Researcher: The target is glutamate 5-kinase, or possibly one domain of it. Where does our 65-residue minibinder sit?

Target: MGMREELQAELSEAFDDPDGLADTVKPVAGSRTVKGGYDPEIGGTVPASTFHYAGRGVFGSYLAKEIDGSRIQTEDVKLLVLQNELLEGQAGAVTDVPAAPKIGDQVSGYRVLNVSEDPARATWTLQLRK

Starting binder: DEAERDALIARFSGSFAEVEELLERAPPPFRRRARRSRSGRFQVIIIRGEIDGRRHYAILIEPLN

This is the structural model for those sequences.
Amino acid sequence: MGMREELQAELSEAFDDPDGLADTVKPVAGSRTVKGGYDPEIGGTVPASTFHYAGRGVFGSYLAKEIDGSRIQTEDVKLLVLQNELLEGQAGAVTDVPAAPKIGDQVSGYRVLNVSEDPARATWTLQLRK
Amino acid sequence: DEAERDALIARFSGSFAEVEELLERAPPPFRRRARRSRSGRFQVIIIRGEIDGRRHYAILIEPLN
């Protein structure tokens, strides 16, 4: 088992642990509008569609020192998810395919303004704004 | 080399040093949880608390050799 997988296992346990993060973990649901248009592979036009993903995550706040009133604002929310737990599909009907969030997605009623990952690529950290 | 190992530690809700500094100036202390990985090569440390009514947490990965 590599470091990424071990880290994801330990953080997953922490997400379930009342002494860890369990009381801050909430379900998350994300979506992205996929633009329609001409597809040369099929020789025709495809309609616009919505790409969905879901999982669970930990919501947190930015420190007062981090808030600069431009890039990071007081109302911004930090969301931590495990890369192996954010999966394609709607809540309650996800597949086994991991989904990568992107700037501009809608997540749990917020817009995604920034996406980062840890050095082991075990997690996503999202900057969210209403 | 401690500095290089610290570069591999993920931080998720803010600087650990900043959160720790604020907690030293105001009670109560942050909650902490430490668990060794199954291989024993590292431990995952979670520190969390509230500052001015807002929840904060930091996740640190420390090598164990």
């Amino acid at each position: 088992m590599g470091m990424r997988e071990e880290l994801q296992a330990e953080l997953s346990e922490a997400f379930d642990d009342p002494d860890g993060l369990a009381d801050t973990v909430k379900p998350v649901a994300g979506s992205r509008t996929v633009k329609g248009g001409y597809d040369p592979e099929i020789g025709g036009t495809v309609p616009a569609s919505t790409f969905h993903y879901a999982g669970r995550g930990v919501f947190g706040s930015y420190l007062a020192k981090e808030i600069d009133g431009s890039r990071i604002q007081t109302e911004d929310v930090k969301l931590l998810v495990l890369q192996n737990e954010l999966l394609e599909g709607q809540a309650g009907a996800v597949t086994d395919v991991p989904a990568a969030p992107k700037i501009g997605d809608q997540v749990s009623g917020y817009r995604v303004l920034n996406v980062s990952e840890d050095p082991a690529r075990a997690t996503w950290t999202l900057q969210l704004r209403k | 080399d401690e500095a290089e190992r610290d570069a591999l530690i993920a931080r998720f809700s803010g600087s650990f040093a900043e959160v720790e500094e604020l907690l030293e100036r105001a009670p109560p202390p942050f909650r902490r949880r430490a668990r060794r990985s199954r291989s024993g090569r590292f431990q995952v440390i979670i520190i969390r608390g509230e500052i001015d009514g807002r929840r904060h947490y930091a996740i640190l990965i420390e090598p164990l050799n």

Modeller: Against an acidic, leucine-bearing helix and the neighbouring loops and strands. All structures and outcomes here are computed, not measured.

Researcher: What happens to binding with glutamate in place of the binder's Leu22?

Modeller: It likely stays put. This helix position has no steady contact as leucine, and glutamate only grazes target Leu63 and Lys65, apparently too lightly to matter.

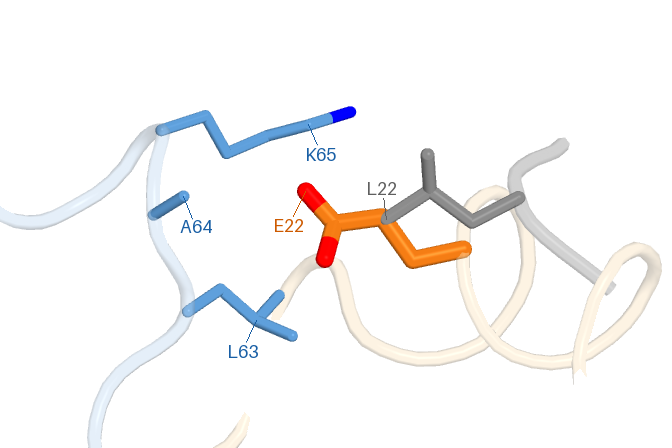
Glutamate in place of Leu22 near target Leu63 and Lys65, with the old side chain gray, the new orange and target residues blue. Only one of the repeated predictions is pictured each time, with dashes for its possible hydrogen bonds; the discussion ignores those that don't recur across predictions.

Researcher: Will tyrosine in place of Arg31, with glutamate in place of Arg54, engage the target more strongly?

Modeller: No, less strongly, by prediction. Both strand arginines go. Position 31 still brushes target Asp19, but Glu54 loses the packing on target Ser61 and the hydrogen bond to Tyr62's backbone. Removing positive charge may hurt against this acidic target, though either mutation could be responsible.

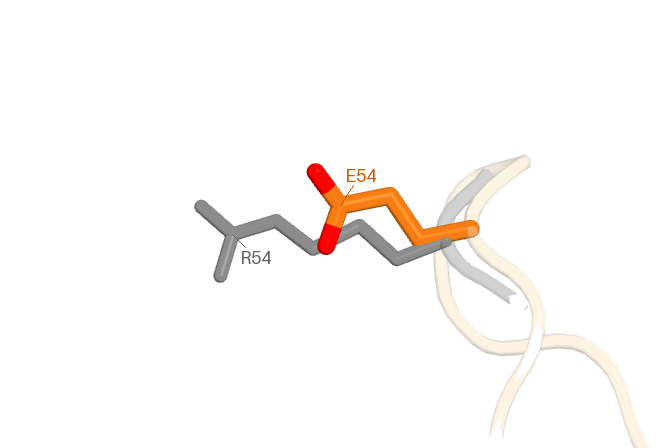
Glutamate in place of Arg54, overlaid on the new pose, with no target residue close enough to draw.

Researcher: Suppose we swap in asparagine in place of Arg38 and tyrosine in place of Ile46. An upgrade?

Modeller: No, a large predicted downgrade, with no reliable pose. Loop residue Arg38 only skims target Glu6 and Glu10, while Ile46 rests on target Leu21. Tyrosine may be too bulky there, but the two effects can't be separated.

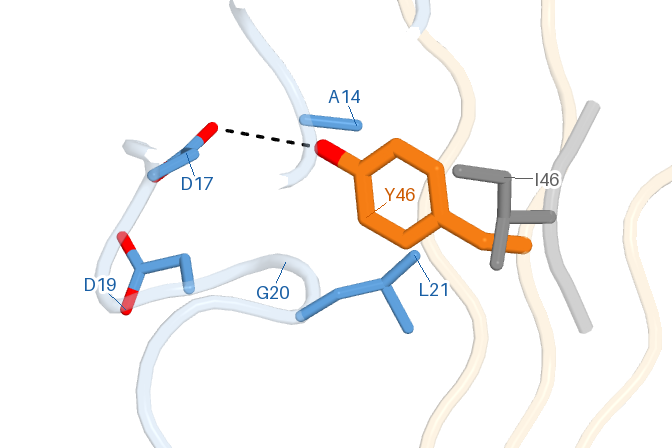
Tyrosine in place of Ile46, with target Ala14, Asp17 and Leu21.

Researcher: How does threonine in place of His56 compare with the current lead?

Modeller: It probably matches it. Histidine lies against target Ser61 and Leu63, and the shorter threonine holds neither, so that packing seems dispensable.

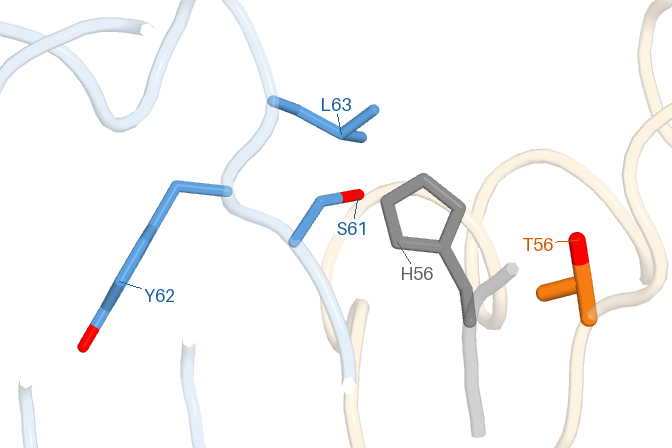
Threonine in place of His56, with target Ser61, Tyr62 and Leu63.

Researcher: What happens with histidine in place of Ser37 and tryptophan in place of Ile59?

Modeller: Binding likely drops sharply, and the pose becomes uncertain. Ser37 hydrogen-bonds to target Glu6, and Ile59 sits against target Leu11. Either large ring could crowd a close fit.

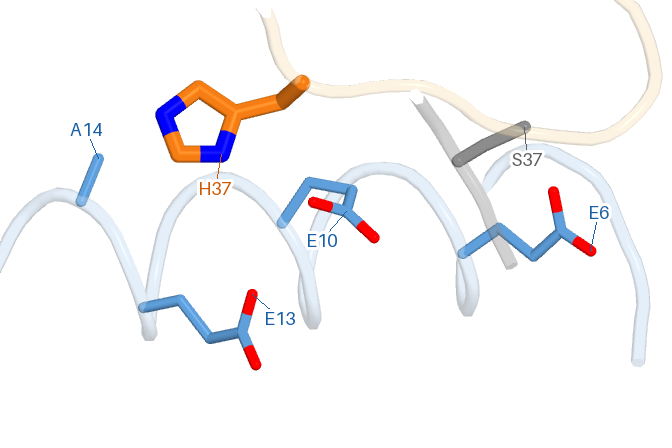
Histidine in place of Ser37, laid onto the earlier pose, with target Glu6 and Glu10.

Researcher: Will tyrosine in place of Arg5, arginine in place of Glu24 and tyrosine in place of Arg55 strengthen binding?

Modeller: Yes, the prediction is stronger, and this becomes the current lead. Tyr5 reaches target Met3, where arginine had no steady partner. Tyr55 keeps the backbone pairing with target Ser61, and adds packing and a hydrogen bond to Thr24, a good match for a ring bearing a hydroxyl. Position 24 of the binder stays out of contact. Both tyrosines plausibly help, but neither is isolated.

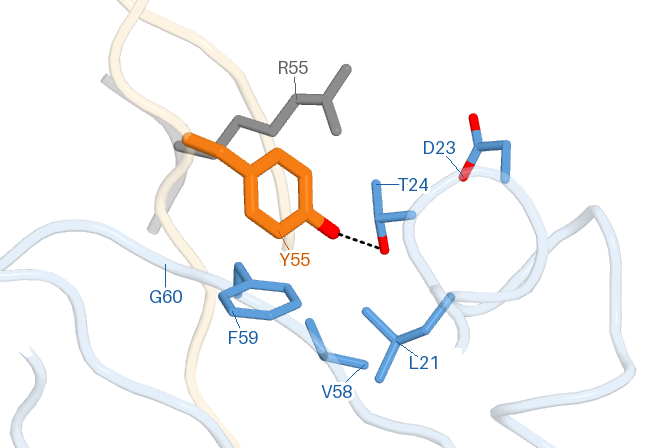
Tyrosine in place of Arg55, with target Thr24, Val58 and Gly60.

Researcher: Would glutamate in place of Ser15 be an upgrade?

Modeller: Yes, a predicted upgrade, and we carry it forward. Serine hardly reaches target Leu63, whereas glutamate extends from the helix to form a salt bridge with target Lys78. That seems to outweigh the like charge of target Glu66 nearby.

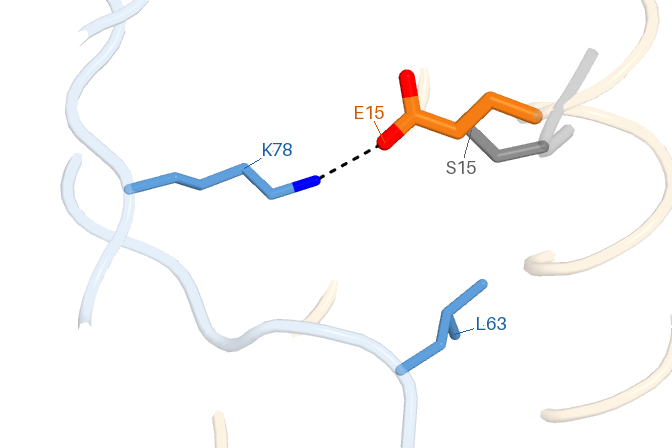
Glutamate in place of Ser15, with target Leu63 and Lys78.

Researcher: Evaluate leucine in place of Phe12 together with glutamate in place of Leu22.

Modeller: It probably underperforms the current lead. Phe12 rests on target Asp118. Leucine keeps that and adds target Leu7 and Pro119, while Glu22 settles on Leu63. However, the binder's Glu4, Ala7 and Leu8 lose contacts, so the helix may sit less well.

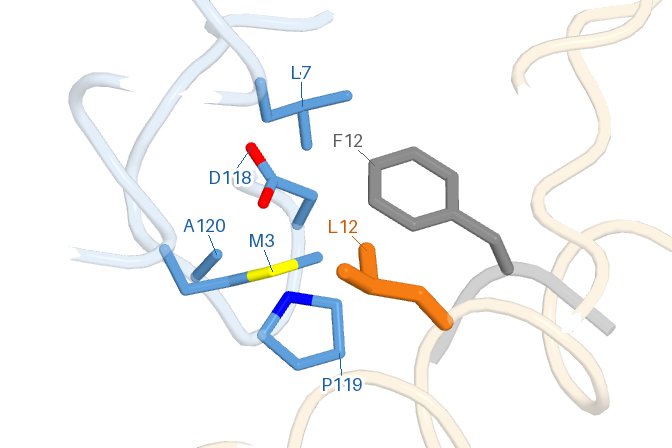
Leucine in place of Phe12, overlaid on the new pose, with target Leu7, Asp118 and Pro119.

Researcher: What happens with leucine in place of Phe12 and proline in place of Ile46?

Modeller: Binding likely falls steeply. Leu12 touches target Leu7 and Asp118, and proline still meets Leu21. But proline lacks the backbone NH that strands pair through and may distort the sheet, where Tyr57 loses its hydrogen bond to target Val58. Either mutation could contribute.

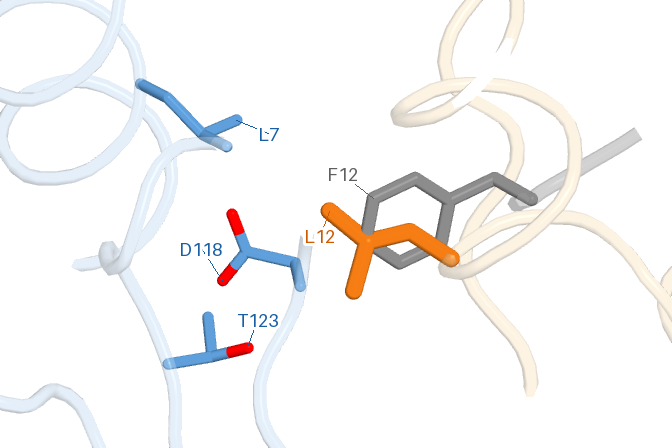
Leucine in place of Phe12, with target Leu7, Asp118 and Thr123.

Researcher: Will leucine in place of both Ile9 and Phe12, plus glutamate in place of Leu22, bind more strongly?

Modeller: No, about as strongly in the predictions, so the current lead stays. Unlike isoleucine, Leu9 reaches target Met3, as does Leu12, while Glu22 again meets Leu63. This hydrophobic packing may offset the cost of the other two mutations.

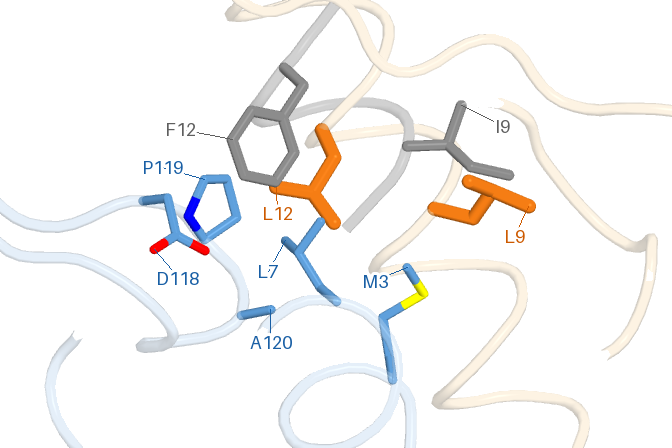
Leucine in place of Phe12 and Ile9, overlaid on the new pose, with target Met3, Leu7 and Asp118.

Researcher: Suppose we put threonine in place of Val19. An upgrade?

Modeller: No, more of a wash, as modelled. Threonine is valine's size but more polar, and its looser contact with target Leu63 seems to cost little.

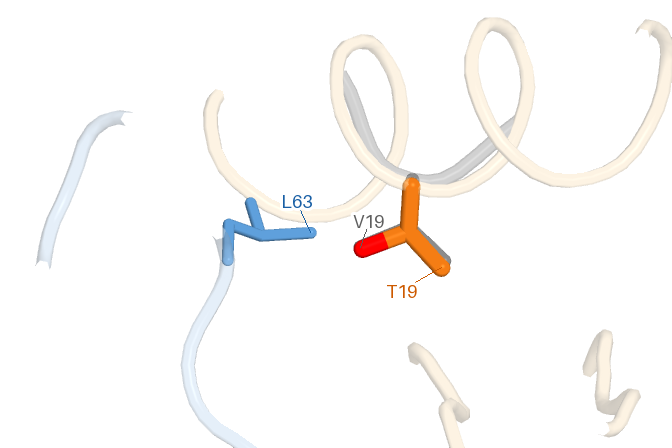
Threonine in place of Val19, with target Leu63.

Researcher: Evaluate arginine in place of Gln43 with alanine in place of Arg48.

Modeller: It probably outperforms the current lead, and so replaces it. Position 43 has no steady contact either way. Alanine gives up Arg48's salt bridge to target Asp23, its hydrogen bond to Gly20's backbone and most of its packing on Leu21. The binder's Arg31 now engages target Asp19, Gly20 and Asp23, perhaps using the vacated room. Neither mutation can be credited alone.

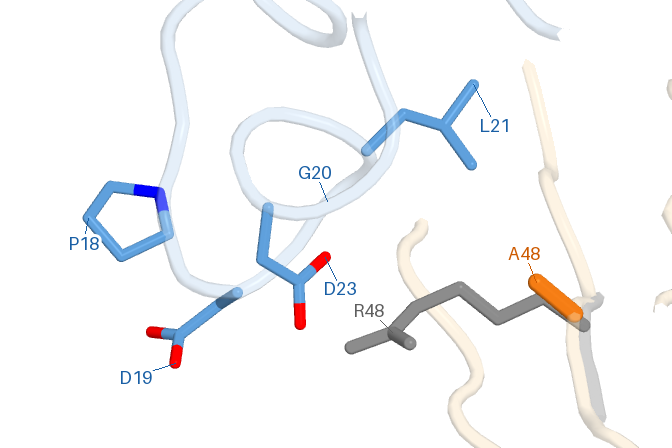
Alanine in place of Arg48, with target Gly20, Leu21 and Asp23.

Researcher: On this background, what happens with leucine in place of Phe12 and glutamate in place of Leu22?

Modeller: Binding likely goes down. Glu22 leans on target Leu63, but Leu12 loses Asp118 and finds no steady partner. The binder's Leu8 also leaves target Met3 and Leu7, suggesting a shifted helix.

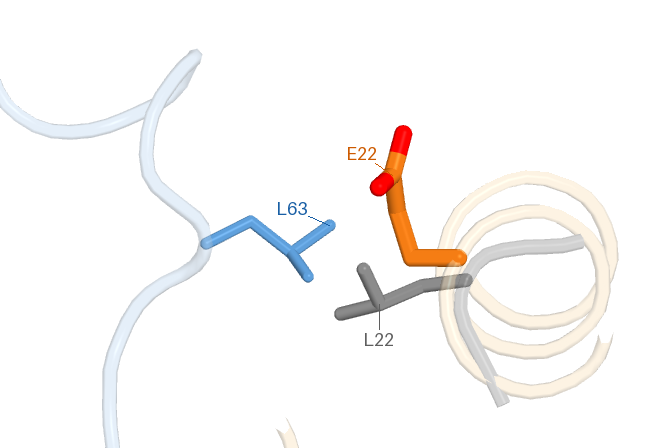
Glutamate in place of Leu22, with target Leu63.

Researcher: Will leucine in place of His56 engage the target more strongly?

Modeller: No, it's expected to bind less strongly. Leucine touches target Ser61 and Leu63 just as histidine does, so the contacts don't explain the drop.

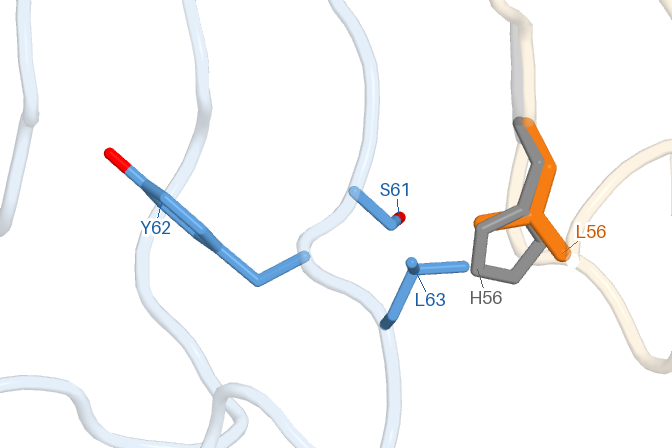
Leucine in place of His56, with target Ser61 and Leu63.

Researcher: Would leucine in place of Phe12 with proline in place of Ile46 be an upgrade now?

Modeller: No, a predicted downgrade. Leu12 spreads across target Met3, Leu7 and the Asp118 loop, and proline keeps Leu21. More contacts evidently needn't mean a better fit: the binder's Leu8 loses target Leu7 and Asp118, and proline may strain the strand.

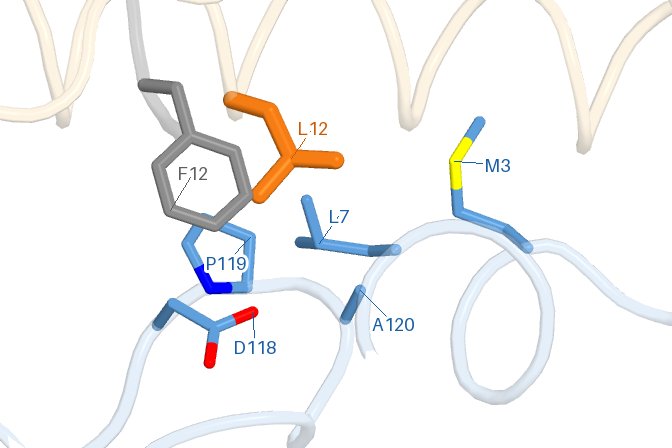
Leucine in place of Phe12, overlaid on the new pose, with target Met3, Leu7 and Asp118.

Researcher: Evaluate leucine in place of Phe12 alone.

Modeller: It probably underperforms by a wide margin. Position 12 loses target Asp118, and the binder's Leu8 trades target Ala120 for Pro119. Since leucine's contacts vary so much between variants, I infer that the larger, flat ring seats this helix more consistently.

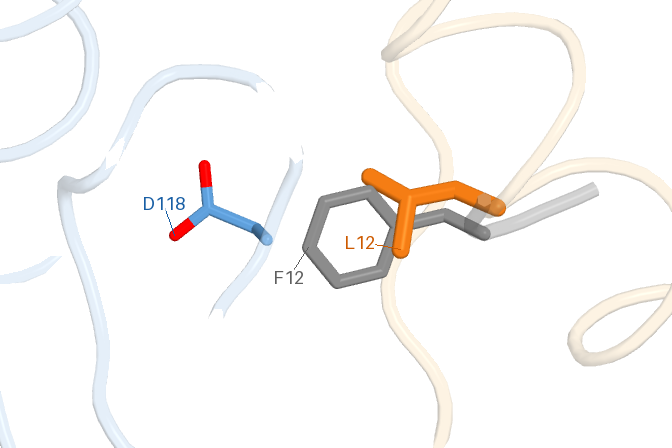
Leucine in place of Phe12, with target Asp118.

Researcher: Which design is best overall?

Modeller: The one carrying Tyr5, Glu15, Arg24, Arg43, Ala48 and Tyr55. It is predicted to bind far better than the start, with a confidently modelled interface.

Final binder: DEAEYDALIARFSGEFAEVEELLRRAPPPFRRRARRSRSGRFRVIIIAGEIDGRYHYAILIEPLN

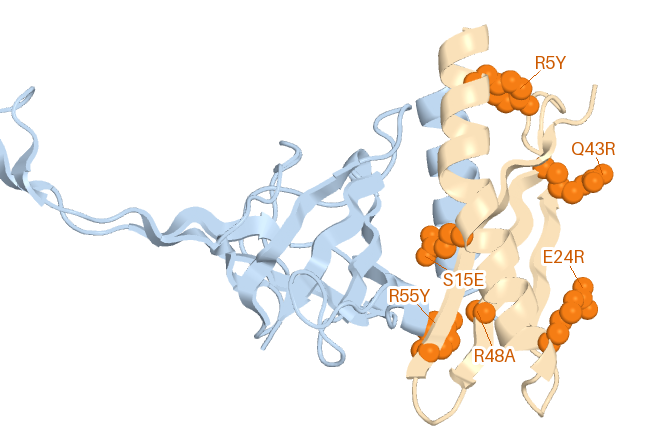
The final complex, target pale blue and binder pale orange, with mutated side chains as orange spheres.

Researcher: What does this target want from a binder?

Modeller: The predictions favor a hydrophobic centre with matched charges around it. On the binder's helix, Tyr5, Leu8 and aromatic Phe12 cover target Met3, Leu7 and the Asp118 loop, while Glu15 and Glu18 pair with target Lys78 and Lys65.

On the sheet, branched Val44, Ile46, Ile59 and Ile61 meet target Glu10, Leu21, Leu11 and Leu7 respectively. Arg54, Tyr55 and Tyr57 hydrogen-bond along the target stretch from Val58 to Tyr62.

The target's Asp17 and Asp23 take the binder's Arg31, Arg33 and Arg35, with a small alanine at 48 alongside. Target Glu6 takes Ser37, Ser39 and Arg41.

The predictions argue against leucine at binder positions 12 and 56. Less certainly, since these only appear in combinations, they disfavor proline or tyrosine at 46, large rings at 37 and 59, and removing Arg31 and Arg54.